Designing a minibinder for ferrous iron transport protein A

The surface covered by this binder ran along an exposed strand edge of ferrous iron transport protein A from Micrococcales, with a greasy patch beside a helix on one side and a loop bearing a phenylalanine on the other. All structures and outcomes here are model predictions, untested by experiment.

The target sequence: MTLHESPVGASFRVTAVRLSAPAALRLSEMGIRLGTLAYVSQRAAFGGRVVAVAGSRFALDGGTAGLIDVEALAGRP

The starting binder, a 94-residue miniprotein: MKEVEKKSNEKIYLFGSPESILEEIKKIIKKAEKLAKKTGEITLTFIFFFEDGNKKRVKFKAKESKKSQEKALKLLEKLIRKSEEKNRVELEVQ

Co-folded model of the target and the binder:
């Protein structure tokens, strides 16, 4: 599933970033890359999601969230 | 003890289309205005990145007049559309 379908409060692992190579590189430099563990903290504009990674938050719009594949973490980490 | 643990010195990265970034900024400003009524002054610093490697910082004070806020919002919108990395804006809250 993608980050776009993830509910507020869901913990997840990033399994793919299907953005363009430059955009994927920028996200990776900021801490969102294959294997990243995070959770959805809030909704963002345009169907987007705010995700918390370590001590940072990322407000990703719906288009970006739809291009990030995630694996839900069942145990509430 | 740092101000971070009792204040909003966190970084929020905005990533998306110009329209989505502007809408998220408006939501953040409205929340800052509500919080400022209870906690006092809140200053938001928006950092924009440009193709030539330069950065532009815009400060937004939640308690400013509506005229000043409108002027600041127009500047923010202009910068969002001009930045090289339109999908990347950093926010610092003080």
């Amino acid at each position: 599933m993608t980050l776009h379908e993830s509910p507020v409060g869901a913990s997840f692992r990033v399994t793919a970033v299907r953005l363009s190579a430059p955009a994927a590189l920028r996200l990776s430099e900021m801490g969102i890359r294959l294997g990243t563990l995070a959770y959805v903290s809030q909704r963002a504009a345009f169907g987007g999601r705010v995700v918390a990674v370590a001590g940072s938050r990322f407000a990703l719009d719906g288009g970006t969230a739809g291009l990030i594949d995630v694996e839900a973490l069942a145990g509430r980490p | 003890m740092k101000e971070v643990e009792k204040k909003s010195n966190e970084k929020i990265y905005l990533f998306g289309s110009p329209e989505s970034i502007l809408e998220e900024i408006k939501k953040i400003i409205k929340k800052a205005e509500k919080l400022a009524k209870k906690t006092g002054e809140i200053t938001l610093t928006f950092i924009f990145f440009f193709e030539d490697g330069n950065k532009k910082r815009v400060k937004f004070k939640a308690k400013e007049s509506k005229k000043s806020q409108e002027k600041a919002l127009k500047l923010l919108e202009k910068l969002i559309r001009k930045s090289e990395e339109k999908n990347r804006v950093e926010l610092e809250v003080q």

The binder's first strand paired with the target's, Y13 and F15 making backbone hydrogen bonds to the target's R57, A59 and D61. Its first helix lay against the target's A44, A45 and F46. A script chose the edits, always to the binder, and each design was built on the running best and compared with it.

The first design combined K11→V and R88→A. K11 had grazed the target's S56 and R57, while R88 had no lasting contact. The predicted interaction kept the strength of the starting design, which remained the running best. V11 still brushed R57 and A88 made no stable contact, so neither long side chain seemed to be contributing much in this pose.

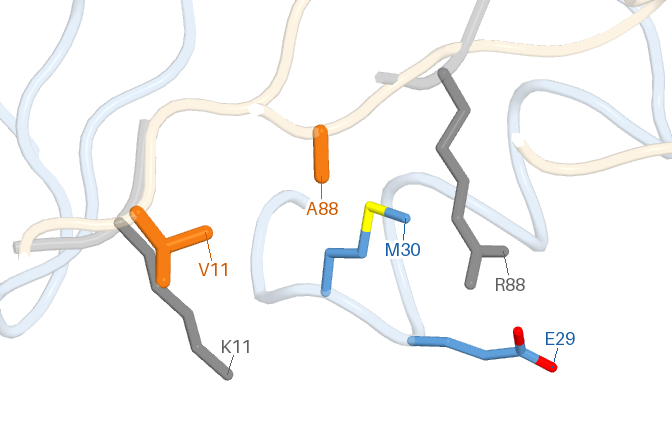
K11→V and R88→A with the target's E29 and M30, showing old side chains in gray, new ones in orange and target residues in blue. Throughout, dashed lines are the polar contacts of just the one model drawn; the description keeps to bonds found in a majority of the models.

Next came S20→M and E23→L in the binder's first helix. Both old residues had rested on the target's F46, and the serine also touched and hydrogen-bonded to its D61. Predicted binding held steady, and the edits were not kept. M20 met the target's A45, L60 and D61, and L23 met A45 and F46. The new greasy contacts may have only offset the loss of the hydrogen bond and of binder E24's contact with the target's A59.

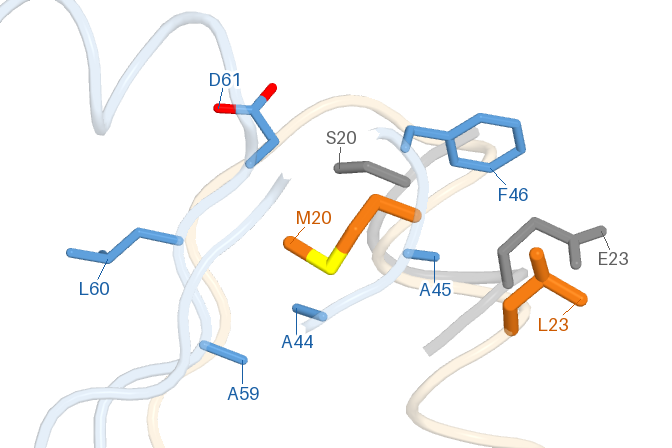
S20→M and E23→L with the target's A45, F46, L60 and D61.

Y13→F and F15→W changed the aromatics of the pairing strand. Y13 had lain against the target's M30, S56 and F58, and F15 among its A23, R26, L27, L60 and T64. After these edits the binder showed parity in computed affinity, leaving the running best in place. F13 let go of S56, W15 added M30, and the backbone pairing survived. The patch apparently accepted a larger ring without obvious reward.

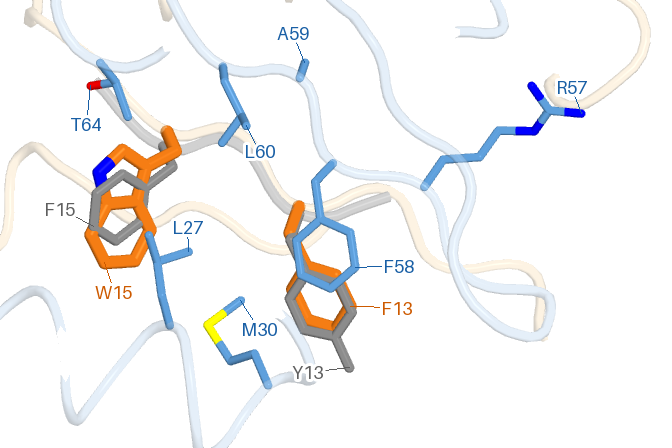
Y13→F and F15→W with the target's L27, M30, F58 and L60.

I12→E was paired with E85→Y. I12 had leaned on the target's R57, and E85 had no regular partner. Modelled binding deteriorated, and the pair was dropped. The complex could not be placed reliably. Glutamate beside arginine looks attractive, but I12 may have served as a nonpolar rest for the arginine's long stem, though the tyrosine could also have been responsible.

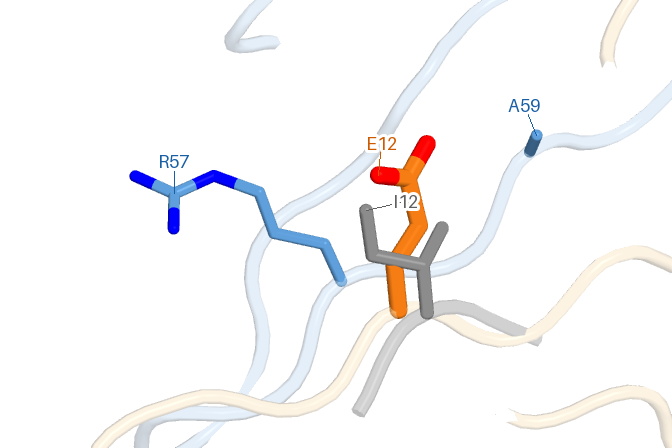
I12→E with the target's R57 and A59.

E23→M and R88→K replaced a glutamate lying on the target's F46 and an arginine with no firm contact. The variant's predicted interaction matched the running best, which stayed. M23 settled against the target's A45, and K88 just reached its R26. With glutamate, leucine and methionine all tolerated, position 23 looked undemanding.

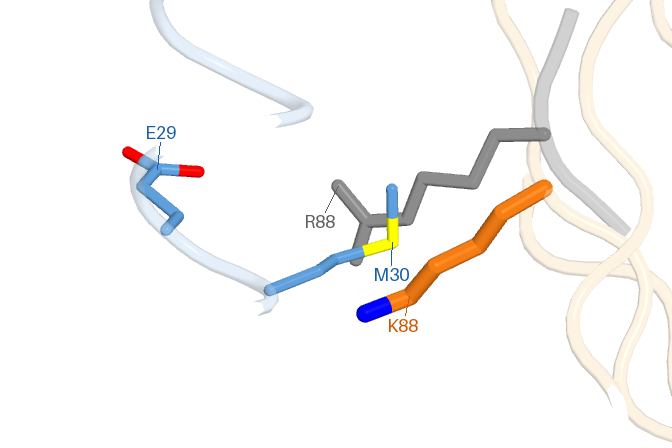
R88→K with the target's E29 and M30.

I12→Q came with S17→Y. The isoleucine had supported the target's R57, and S17's backbone had hydrogen-bonded to its D61. Predicted binding fell, so neither edit was retained. No dependable pose emerged. A polar residue at 12 had again accompanied a loss, although a bulky tyrosine might equally have disturbed the loop at 17.

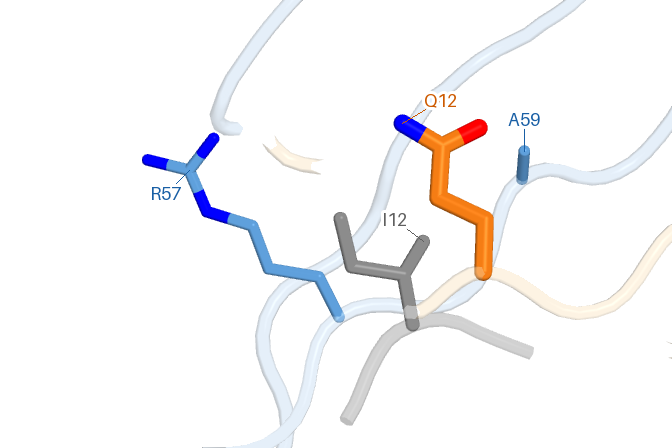
I12→Q with the target's R57 and A59.

The following design made F15→Y and E24→K. F15 had occupied the patch around the target's L27 and L60, while E24 touched its A44 and A59 and hydrogen-bonded to the backbone of A45. The binder showed a loss in expected affinity and was set aside. Its position on the target became uncertain. A hydroxyl can be costly to bury, and lysine cannot accept a hydrogen bond as glutamate does, so either edit could have hurt.

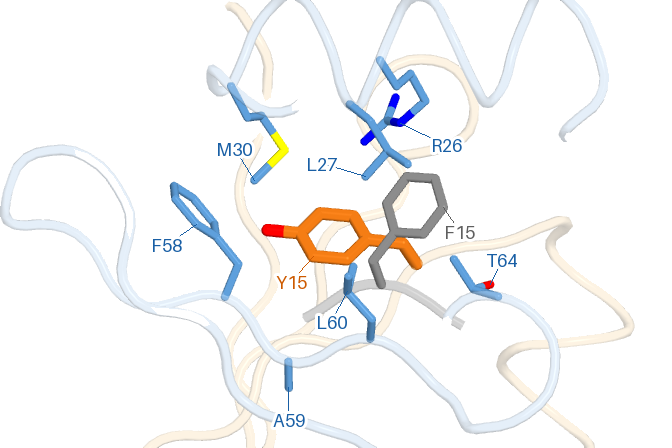
F15→Y with the target's R26, L27, M30 and L60.

K11→Y and L14→K altered residues that had only skimmed the target, K11 at S56 and R57 and L14 at A59. Binding was predicted to weaken, and the running best stood. There was no trustworthy pose, and such light contacts hardly explain that. One possibility is that L14 helped hold the binder's own fold together.

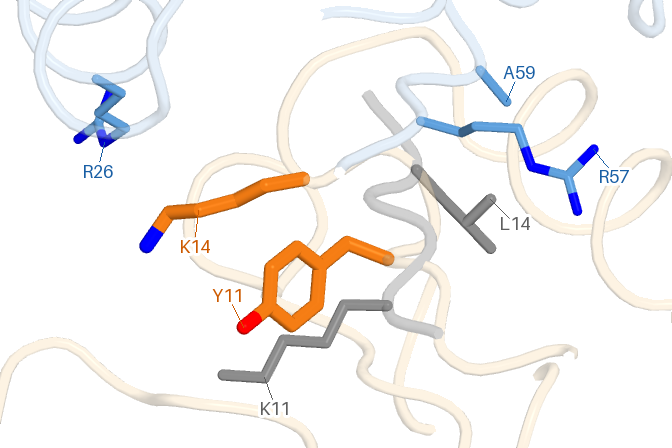
K11→Y and L14→K laid onto the earlier design's pose, with the target's R26, R57 and A59.

E10→A and Y13→E replaced the salt-bridge partner of the target's R57 and the ring lying on its M30, S56 and F58. The modelled interaction lost strength, and the edits were discarded. The binder no longer docked convincingly. Removing an ion pair while putting a charge against methionine and phenylalanine offered two plausible causes.

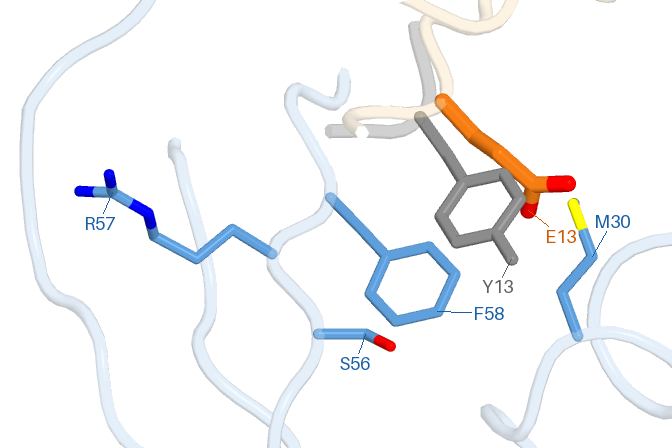
Y13→E laid onto the earlier design's pose, with the target's M30, S56, R57 and F58.

I12→L and Y13→F changed neighbors that had rested on the target's R57 and on its M30, S56 and F58, respectively. Predicted binding held level, so the starting design stayed ahead by default. Both new residues reproduced the old contacts, backbone pairing included. Another nonpolar side chain could evidently serve at 12, and the hydroxyl at 13 appeared dispensable.

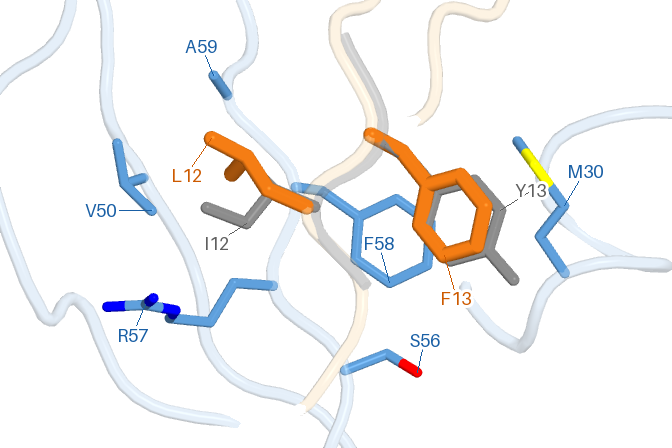
I12→L and Y13→F with the target's M30, S56, R57 and F58.

I21→V and N87→S lay in the binder's first helix and fourth strand, where neither old residue had held on to the target. The binder showed a gain in predicted affinity and became the running best. The new residues made no lasting contact either, but elsewhere binder E51 formed a salt bridge with the target's R26, E85 hydrogen-bonded to the target's S20, and K86 to its T64. The smaller side chains may have let the binder settle so that its loops reached these partners.

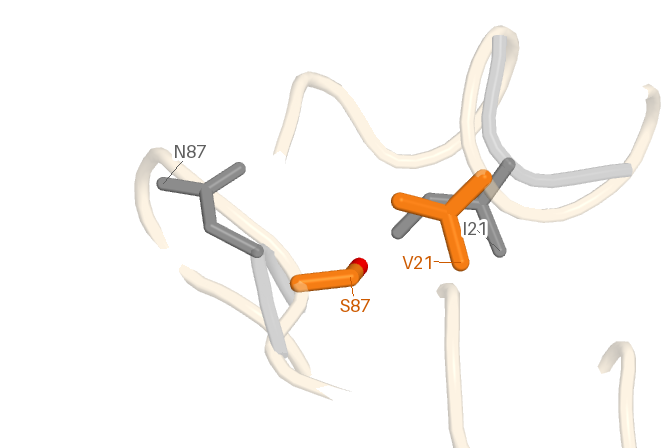
I21→V and N87→S, with no target residue close enough to be drawn.

On that background came V4→I and Y13→T. V4 had no persistent contact, whereas Y13 still lay on the target's M30, S56 and F58. Computed binding improved greatly, making this the new running best. I4 stayed off the interface, and T13 gave up S56 but kept M30, F58 and the backbone pairing. Threonine favors strands and may have firmed up the paired edge, but the gain could not be assigned to one edit.

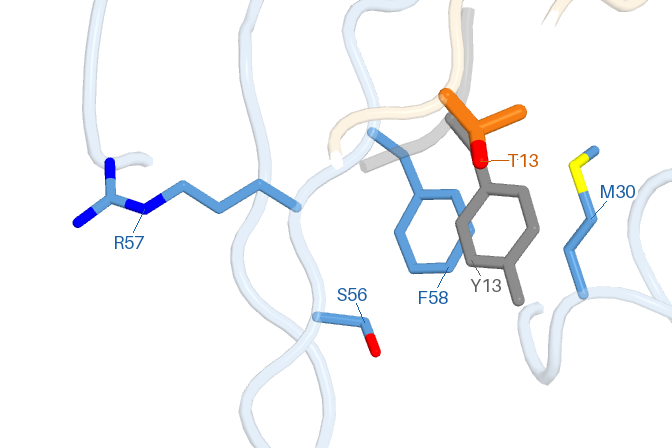
Y13→T with the target's M30, S56, R57 and F58.

F15→R was combined with K27→R. F15 had by now added the target's M30 to its contacts with A23, R26, L27, L60 and T64, while K27 only grazed A45. The predicted interaction lost a great deal of strength, and both edits were dropped. No credible pose remained. The likelier cause was a positive charge driven into a greasy patch beside the target's R26, since the edit at 27 was conservative.

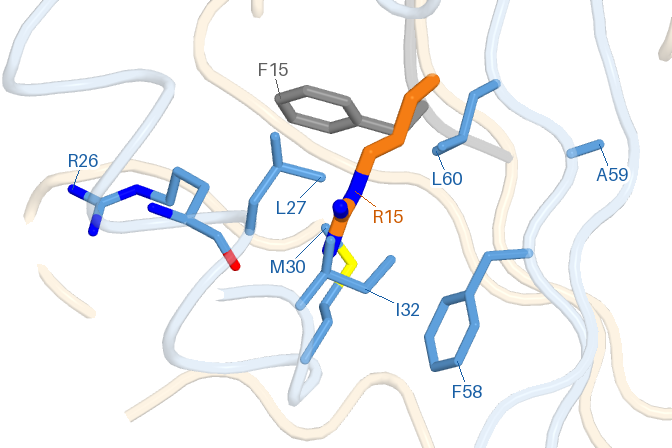
F15→R laid onto the earlier design's pose, with the target's R26, L27, M30 and L60.

E24→R and K86→M came next. E24 had touched the target's A45 and hydrogen-bonded to its backbone, and K86 had made a salt bridge with its D61 and a hydrogen bond to its T64. Modelled binding deteriorated sharply, leaving the running best unchanged. The complex could not be positioned with confidence. Methionine lacks lysine's charged tip and arginine is a poor substitute for an acceptor, so polar anchors on both flanks were probably removed together.

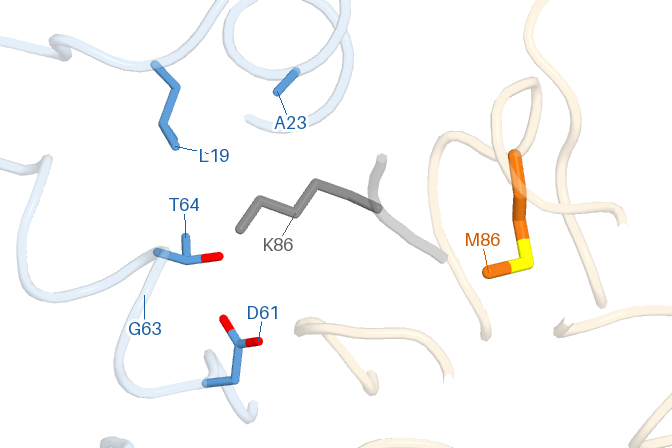
K86→M laid onto the earlier design's pose, with the target's D61, G63 and T64.

K27→D and E51→N replaced a lysine that brushed the target's A45 and a glutamate that held its R26 through a salt bridge and a backbone hydrogen bond. The binder gained in expected affinity and took over as the running best. D27 made no regular contact, and N51 only skimmed R26. Binder S17 also lost a hydrogen bond to the target's D61, and binder S20 came away from its F46. These contacts did not explain the gain, though they suggested the R26 salt bridge was optional.

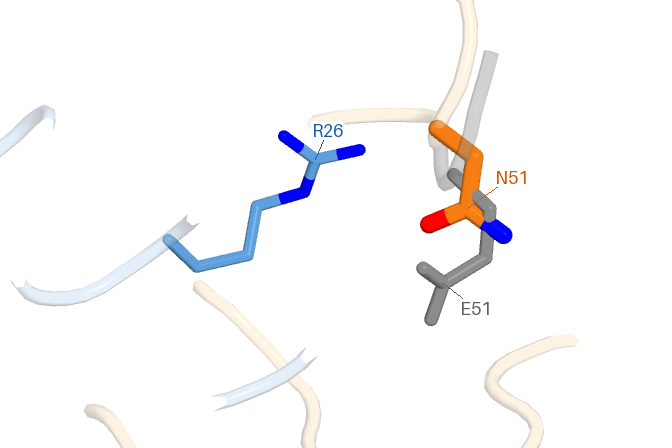
E51→N with the target's R26.

E3→V and E85→R changed loop residues, of which E3 had lightly touched the target's Q42 and E85 had hydrogen-bonded to the target's S20. Predicted binding dropped steeply, and the design was not kept. Neither new residue engaged the target. Binder K86 also lost the target's T64, and R88 lost the hold it had acquired on E29 and M30. Reversing the charge at 85 may have unseated that whole stretch, although the edit was not tested alone.

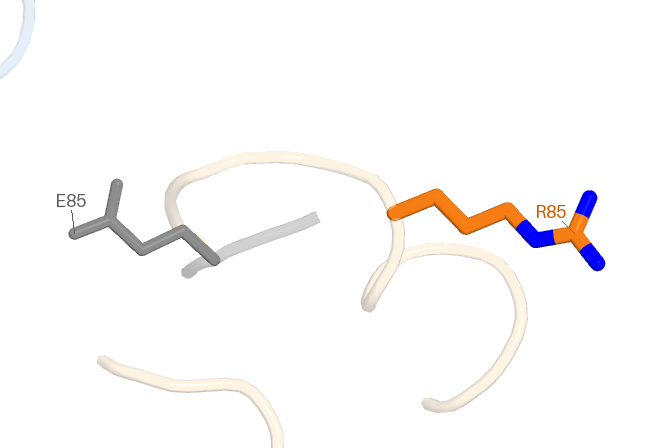
E85→R with the old binder laid onto the new pose, and no target residue close enough to be drawn.

E24→L and R88→H replaced the hydrogen-bond partner of the target's A45 backbone and an arginine that formed a salt bridge with its E29 while lying on M30. The computed interaction lost strength, so the running best stood. L24 only brushed the target's A45 and F46. H88 kept M30 and leaned on and hydrogen-bonded to R26, but missed E29. Both lost polar links could have contributed.

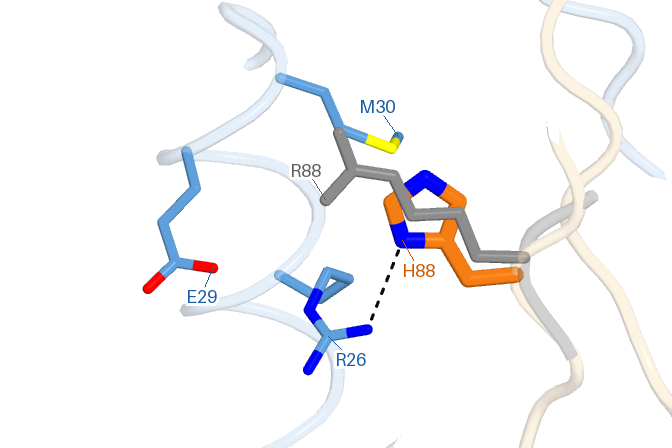
R88→H with the target's R26, E29 and M30.

E5→K was paired with R88→H. E5 had no stable contact, and R88 had engaged the target's E29 and M30. Predicted binding declined, and the edits were left behind. K5 stayed clear of the target, while H88 again kept M30 and hydrogen-bonded to R26. Binder E10 gained contact with the target's R57, and K86 a salt bridge with its D61, seemingly without compensating. The shared loss in both histidine designs suggested that a shorter, mostly neutral side chain could not replace arginine's reach to E29.

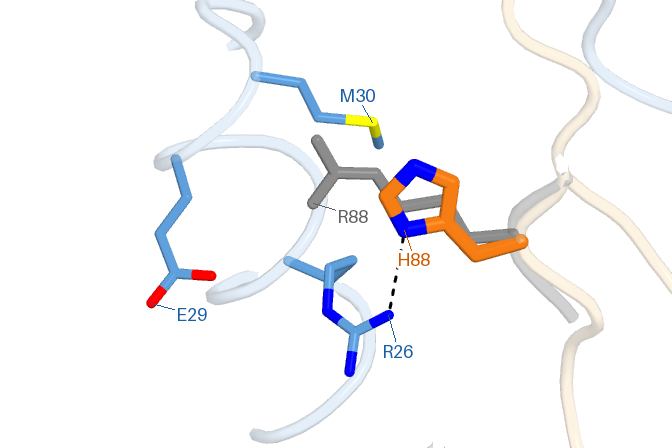
R88→H with the target's R26, E29 and M30, in the design that also carried E5→K.

The best design overall was the one that added K27→D and E51→N, carrying forward I21→V, N87→S, V4→I and Y13→T. It was predicted to bind far better than the start, with a confidently modelled interface.

Its sequence: MKEIEKKSNEKITLFGSPESVLEEIKDIIKKAEKLAKKTGEITLTFIFFFNDGNKKRVKFKAKESKKSQEKALKLLEKLIRKSEEKSRVELEVQ

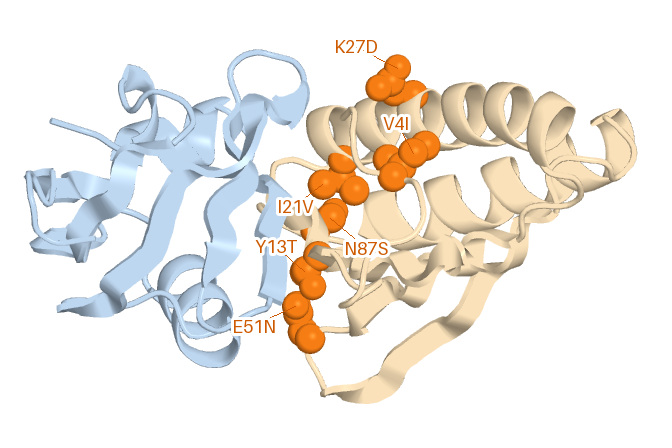
The whole final complex, with the target in pale blue, the binder in pale orange and side chains that differ from the start as orange spheres.

For this target, the predictions favored a binder strand paired through positions 13 and 15 with the target's R57, A59 and D61. They favored a nonpolar residue at 12 against R57, an uncharged one at 13 against F58, with threonine in the best design, and phenylalanine at 15 in the patch around L27, M30 and L60, where tryptophan was also tolerated.

Around that core, the favored design kept binder S17 and S20 at the target's D61, E23 on its F46, and an acceptor, E24, at its A45 backbone, though 20 and 23 also accepted greasy residues. On the other flank, binder E85, K86 and R88 met the target's S20, T64 and E29. R88 seemed to matter only once it had found that partner.

Because edits came in pairs, the cautions are inferences. The predictions argued against polar residues at 12, a charge at 13 or 14, a hydroxyl or charge at 15, and giving up the charges at 24, 85, 86 and 88 once they were engaged. Extra greasy contact alone brought no predicted gain, whereas every improved design included an edit with little or no direct contact with the target.